Client: The site on the C2 domain of human synaptotagmin-9 mixes acidic side chains with aromatic and aliphatic ones. How does a minibinder cover the oily groups while accommodating charges that prefer water?

The target sequence is: ACGKLNFILKYDCDLEQLIVKIHKAVNLPAKDFSGTSDPYVKIYLLPDRKTKHQTKVHRKTLNPVFDEVFLFPVPYNDLEARKLHFSVYDFDRFSRHDLIGQVVVDHFLDLADFPRECILWK

The starting binder is: QPPDNLSARQRLRVRYNHRQMKKALKRKDATASADFAKASGEVNRLLKLLPKSDEEEIQEFRRSMARLLAEAEARGFSGVAAALQ

In silico complex, binder last:
């Protein structure tokens, strides 16, 4: 387990948009030699990988609070075929960003309307 | 503990069909009445599947349904009088 991600999902039937609020992550593992991390979250609504959302980077924290909202235009009837992919990276200005952990959420409509917490895995 | 997964999905389906009723009432084309009736039937069916713990929310939807059905009847949408019962 590589920490946990807290989020809320809602679907706007008027605008036909999936609303994803990324609240926070908790208990993220530190980098091998730094004792901390600079986490940010990437979000995809699979199988589409062209529309990507990303939170701001939070410096020197293993328990970042993002409170950011993202919108995915998606017709209601297409929702059953889609999956949410959350990944948390450790930002590095000069090199490849390290994956801290990730999760793919199947059947995410079952989780709508309430705060949720998922375990992150490497 | 997260709530019953089935309940959340069913609430979304109710909201979707309830919105389709509202959209149909704003249309003037020949299929608006049929689309309204279809969505109305789905809302009525889906509300019966929600658990008793959601009774207040169910009654809120039923009151909203009554208002939309009255509006549809005033507009002359076919079949609405039976649904008001």

Consultant: We can compare each design with the template, meaning the best design so far. All structures and binding outcomes here are computed, not measured. At the start, the binder's first helix presents R9, L12, R15, Y16 and R19 to the target, while its loop residues P3 and N5 rest on target F114 and D110, respectively.

Client: Is the binder replacement R9Q likely to hurt the interaction?

Consultant: Yes, it is predicted to hurt badly. Binder R9 forms salt bridges with target E80 and D110. Glutamine is shorter and neutral, and with it the binder cannot be placed reliably. Arginine's charge or reach probably matters here, and the template keeps it.

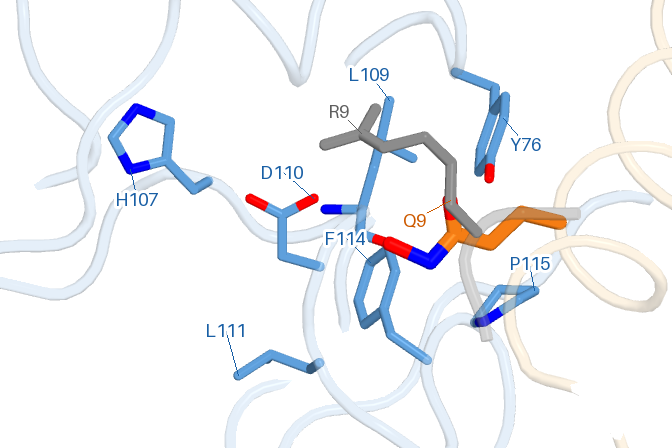
R9Q near target Y76, H107, L109, D110, L111, F114 and P115, with the old side chain gray, the new one orange and target residues blue. Throughout, dashed lines are the polar contacts of just the one model drawn; a bond that most other predictions lack is treated as absent in the text.

Client: Is A70E predicted to improve on the template?

Consultant: No, it is roughly equal. Binder position 70 lies in the third helix, where neither alanine nor glutamate keeps contact with the target, so the added charge has no evident partner there. The replacement is not kept.

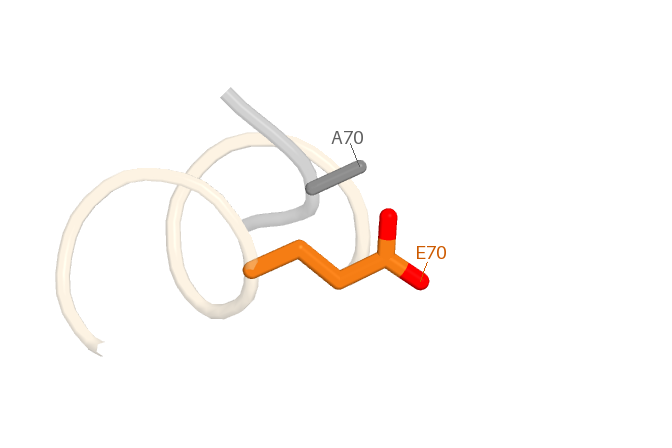
A70E, with no target residue close enough to draw.

Client: Is complex formation favoured or disfavoured by Y16I?

Consultant: Disfavoured, in the prediction. Binder Y16 lies against target Y76, whereas the isoleucine design has no dependable pose. A short, branched side chain may be a poor substitute for a flat ring against that tyrosine. Y16 stays.

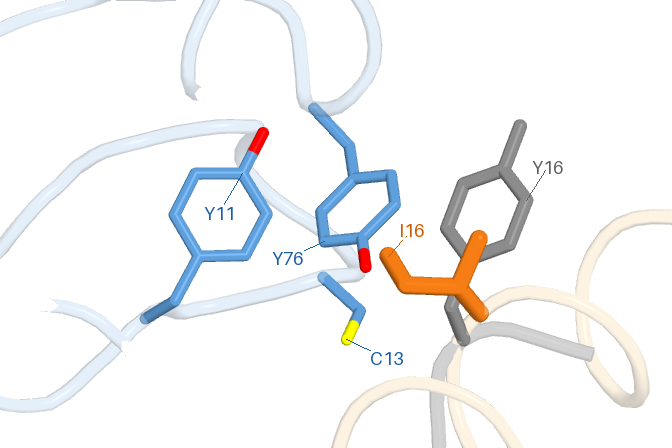
Y16I beside target Y11, C13 and Y76.

Client: Can Y16M be regarded as beneficial for engaging the target?

Consultant: No, it is predicted to be detrimental. Methionine is flexible and unbranched, yet exchanging it for the ring that meets target Y76 also leaves the binder's placement uncertain. Hydrophobicity alone seems insufficient here, and the template is unchanged.

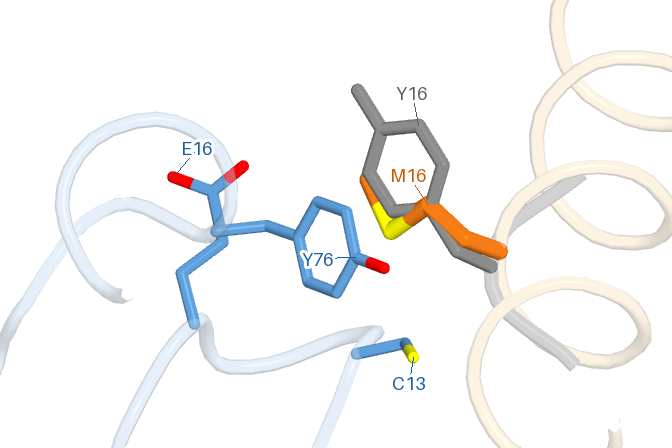
Y16M beside target C13, E16 and Y76.

Client: Is R19Q likely to weaken the interaction?

Consultant: No, it is expected to help. Binder R19 lies against target D14 and forms a salt bridge with it. Glutamine stays against D14, makes a hydrogen bond instead, and also meets target C13. A shorter polar side chain may fit this target loop more closely, even without a charge. R19Q enters the template.

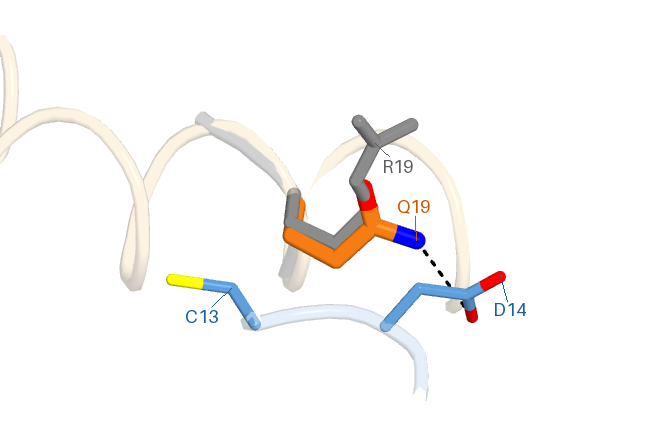
R19Q with target C13 and D14.

Client: Is the L12E/R15K design an improvement on that template?

Consultant: No, it is a large predicted step backward. Binder L12 nestles among target Y11, Y76 and L109, and binder R15 pairs with target D113. After the replacements, no trustworthy pose emerges. Burying glutamate in an oily patch is probably costly, and lysine lacks arginine's broad hydrogen-bonding head, but their effects cannot be separated. Neither is kept.

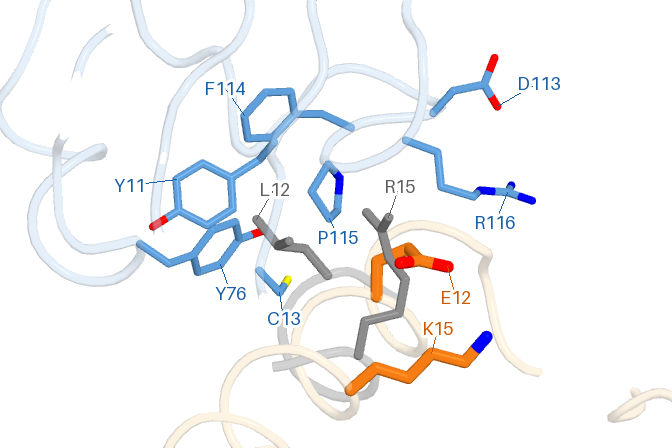
L12E/R15K among target Y11, C13, Y76, D113, F114, P115 and R116.

Client: Does R13A/Q19S favour or disfavour the complex?

Consultant: It favours the modelled complex. Binder residue 13 only grazes target Y76, as either arginine or alanine. Binder S19 preserves glutamine's contact with target C13 and hydrogen bond to D14, and adds a hydrogen bond to the C13 backbone. Binder K22 also gains a salt bridge to target D14. Serine may let the helix settle closer to the loop, though neither replacement is tested alone. Both are carried forward.

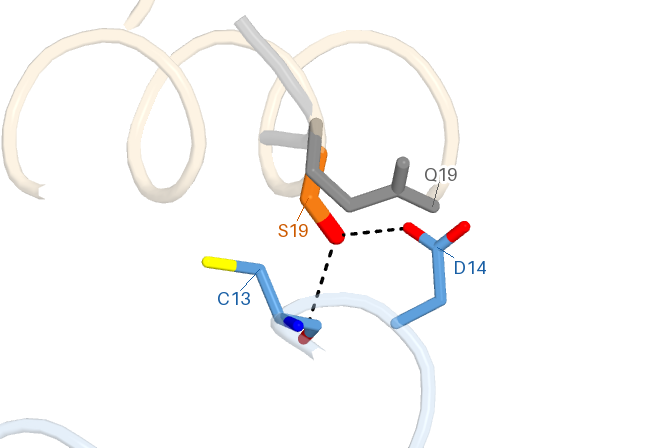
Q19S with target C13 and D14.

Client: Is L50A beneficial for engagement?

Consultant: Yes, it is predicted to be. Binder position 50 is in a loop and has no lasting target contact before or after. Elsewhere, binder P3 and N5 lose their contacts with target F114 and D110. The contacts do not explain the gain, but L50A joins the template.

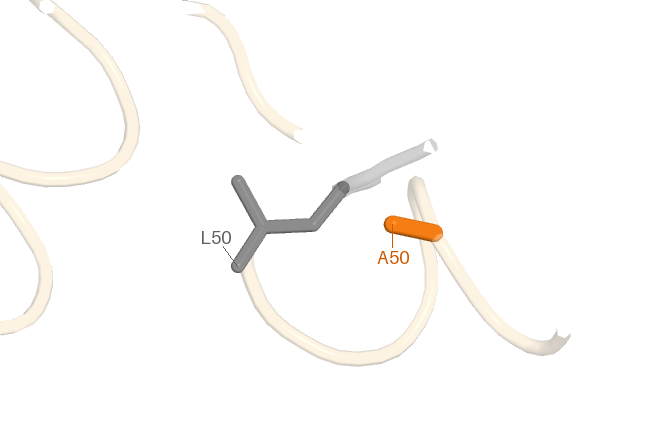
L50A, with no target residue within drawing distance.

Client: Is A8I/K22R/E55D likely to hurt binding?

Consultant: No, the prediction is that it helps. In the first helix, binder A8 touches only target D110, while isoleucine also reaches A112 and F114. Binder K22 by now only brushes target D14, whereas arginine forms a salt bridge with it. Binder loop residue 55 has no steady contact either way. Binder Y16 gains contact with target C13, and binder K23 loses a salt bridge to target E16.

Fuller nonpolar packing and better charge pairing are plausible reasons, though no single replacement can take the credit. All three enter the template.

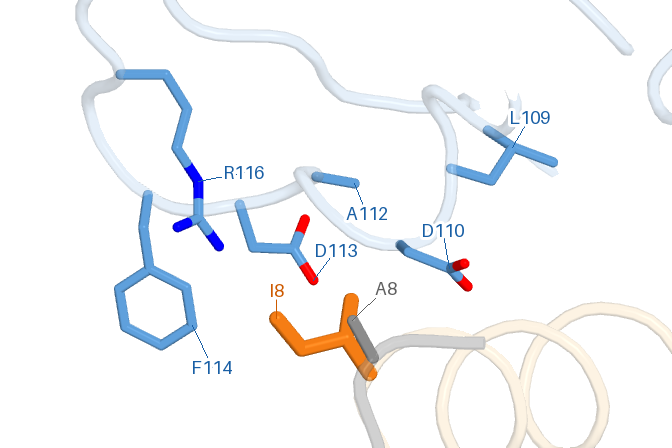
A8I among target L109, D110, A112, D113, F114 and R116.

Client: Is Y16H predicted to be an improvement?

Consultant: No, it comes out about level. Histidine still lies against target Y76 but gives up C13, and binder L12 loses contact with target Y11 and Y76. Given the isoleucine and methionine results, a flat aromatic ring may be what counts here. The template retains tyrosine.

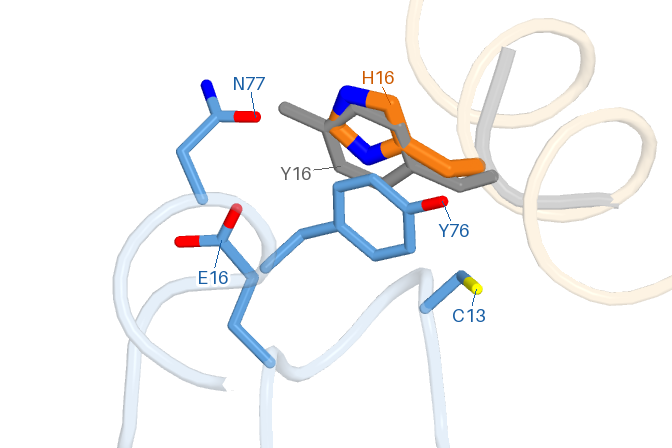
Y16H near target C13, E16, Y76 and N77.

Client: Is complex formation favoured or disfavoured by Y16R?

Consultant: Strongly disfavoured, as modelled. Tyrosine's contacts with target C13 and Y76 disappear, arginine finds no stable partner, and the binder adopts a different pose. A long, charged side chain apparently cannot stand in for the ring, so the template stands.

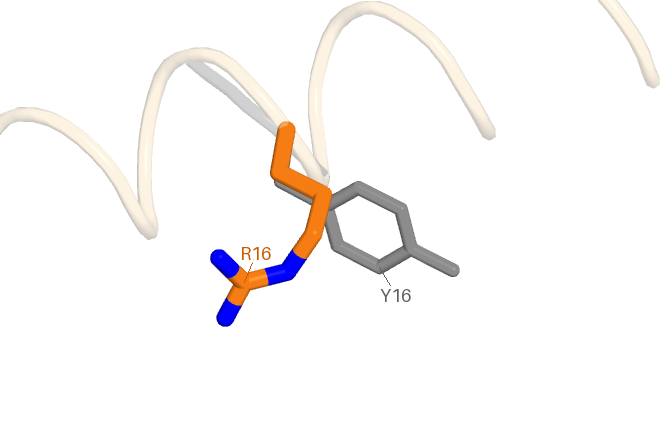
Y16R, with the old binder laid onto the new pose and no target residue close enough to draw.

Client: Can I8F be considered beneficial?

Consultant: No, it is computed to be detrimental. Binder I8 fits against target D110, A112 and F114. Phenylalanine keeps A112 but trades the others for L109 and D113. The larger, rigid ring may not fit where isoleucine does. I8 stays.

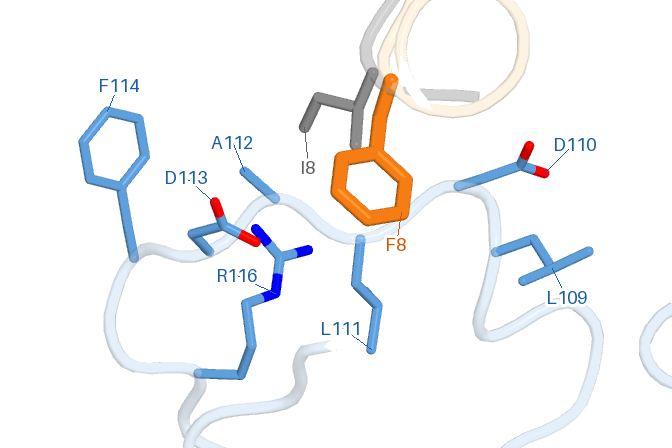
I8F beside target L109, D110, L111, A112, D113, F114 and R116.

Client: Would R9F/S19V/Q20R hurt the interaction?

Consultant: Yes, severely, according to the prediction. In this template binder R9 rests on target L109, as phenylalanine also does. Binder V19 touches target C13 and D14 but lacks serine's hydroxyl for the hydrogen bond to D14. Binder Q20 skims target E16, while R20 holds no contact.

Binder L12 gains target C13, but I8 loses target D110, and R22 and K23 lose their salt bridge and backbone hydrogen bond to target D14. Losing those polar links, along with a positive charge near target E80 and D110, could explain the result, although the blame cannot be apportioned. Nothing is kept.

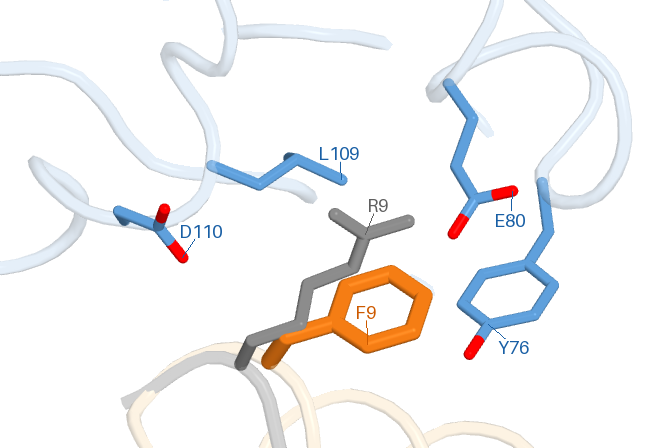
R9F near target Y76, E80, L109 and D110.

Client: Does I8S/Y16H improve on the template?

Consultant: No, it is a predicted step backward. Where binder I8 presses on target D110, A112 and F114, serine only grazes L109, D110 and A112. Binder H16 again keeps target Y76 and loses C13. Because Y16H alone is about neutral on this template, the small, polar serine is the likelier cause. Neither replacement is adopted.

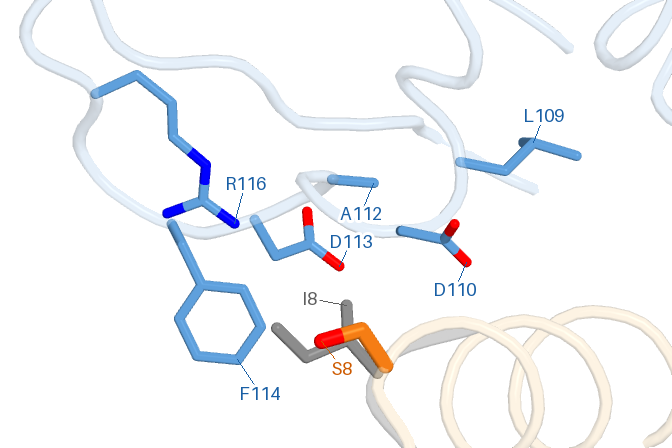
I8S among target L109, D110, A112, D113, F114 and R116.

Client: Does S64E favour or disfavour complex formation?

Consultant: Neither, as predicted binding is about the same. Binder position 64, in the third helix, makes no persistent target contact with either side chain. Binder K23 regains its salt bridge to target E16 without evident benefit, and the template is unchanged.

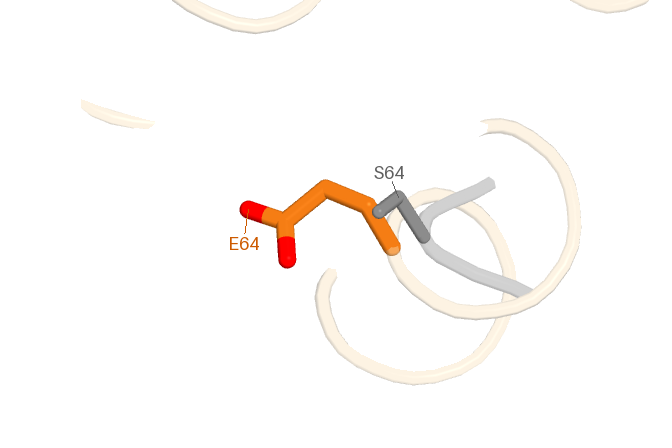
S64E, with no target residue near enough to show.

Client: Can S19R/Q20M/R22M be regarded as beneficial?

Consultant: No, it is expected to be detrimental. Binder R19 touches target C13 and D14, replacing serine's hydrogen bond with a salt bridge to D14. However, M22 gives up the existing bridge to that aspartate, and M20 loses glutamine's faint contact with target E16. Binder R9 also loses target L109, and L12 loses target Y11 and Y76. A bridge from position 19 may suit the helix less well than one from 22, consistent with R19Q, but the replacements are not separated here. None is kept.

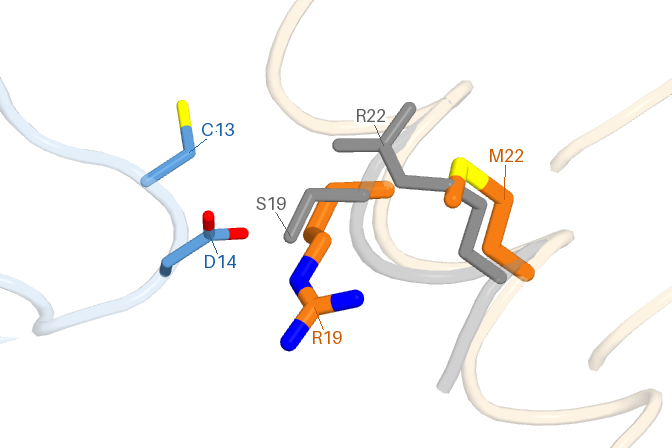
S19R/R22M with target C13 and D14.

Client: Which design is best overall?

Consultant: The template carrying A8I/R13A/R19S/K22R/L50A/E55D. It is predicted to bind far better than the start, and its interface is modelled with confidence.

Its sequence is: QPPDNLSIRQRLAVRYNHSQMRKALKRKDATASADFAKASGEVNRLLKLAPKSDDEEIQEFRRSMARLLAEAEARGFSGVAAALQ

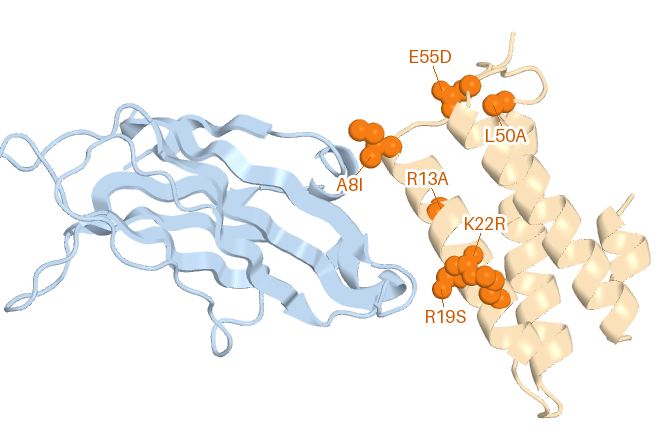
The whole final complex, with the target pale blue, the binder pale orange and side chains that differ from the start as orange spheres.

Client: What does this target want from a binder?

Consultant: The predictions favour one helix face that combines nonpolar packing with partners for the target's acids. Binder position 8 suits a medium aliphatic side chain, with isoleucine against target D110, A112 and F114. Binder L12 covers target Y11, Y76 and L109, and position 16 suits an aromatic ring, tyrosine or histidine, against target Y76.

Arginine is favoured at binder position 9, although it ends up against target L109 without its initial salt bridges. Binder R15 pairs with target D113. At the target's C13 and D14 loop, the favoured arrangement is a small hydrogen-bonding residue at binder position 19, a salt bridge from R22 and a hydrogen bond from K23 to the target backbone. The preferences at 12, 15 and 22, and for serine at 19, rest on combined replacements, and K23 is never varied.

The predictions argue against glutamine at 9, against isoleucine, methionine or arginine at 16, and against phenylalanine and probably serine at 8. Arginine at 19 fares worse than glutamine despite its salt bridge, and an acid at 12 is suspect. The glutamates tried in the third helix make little difference, though L50A shows that a position outside the interface can still affect predicted binding.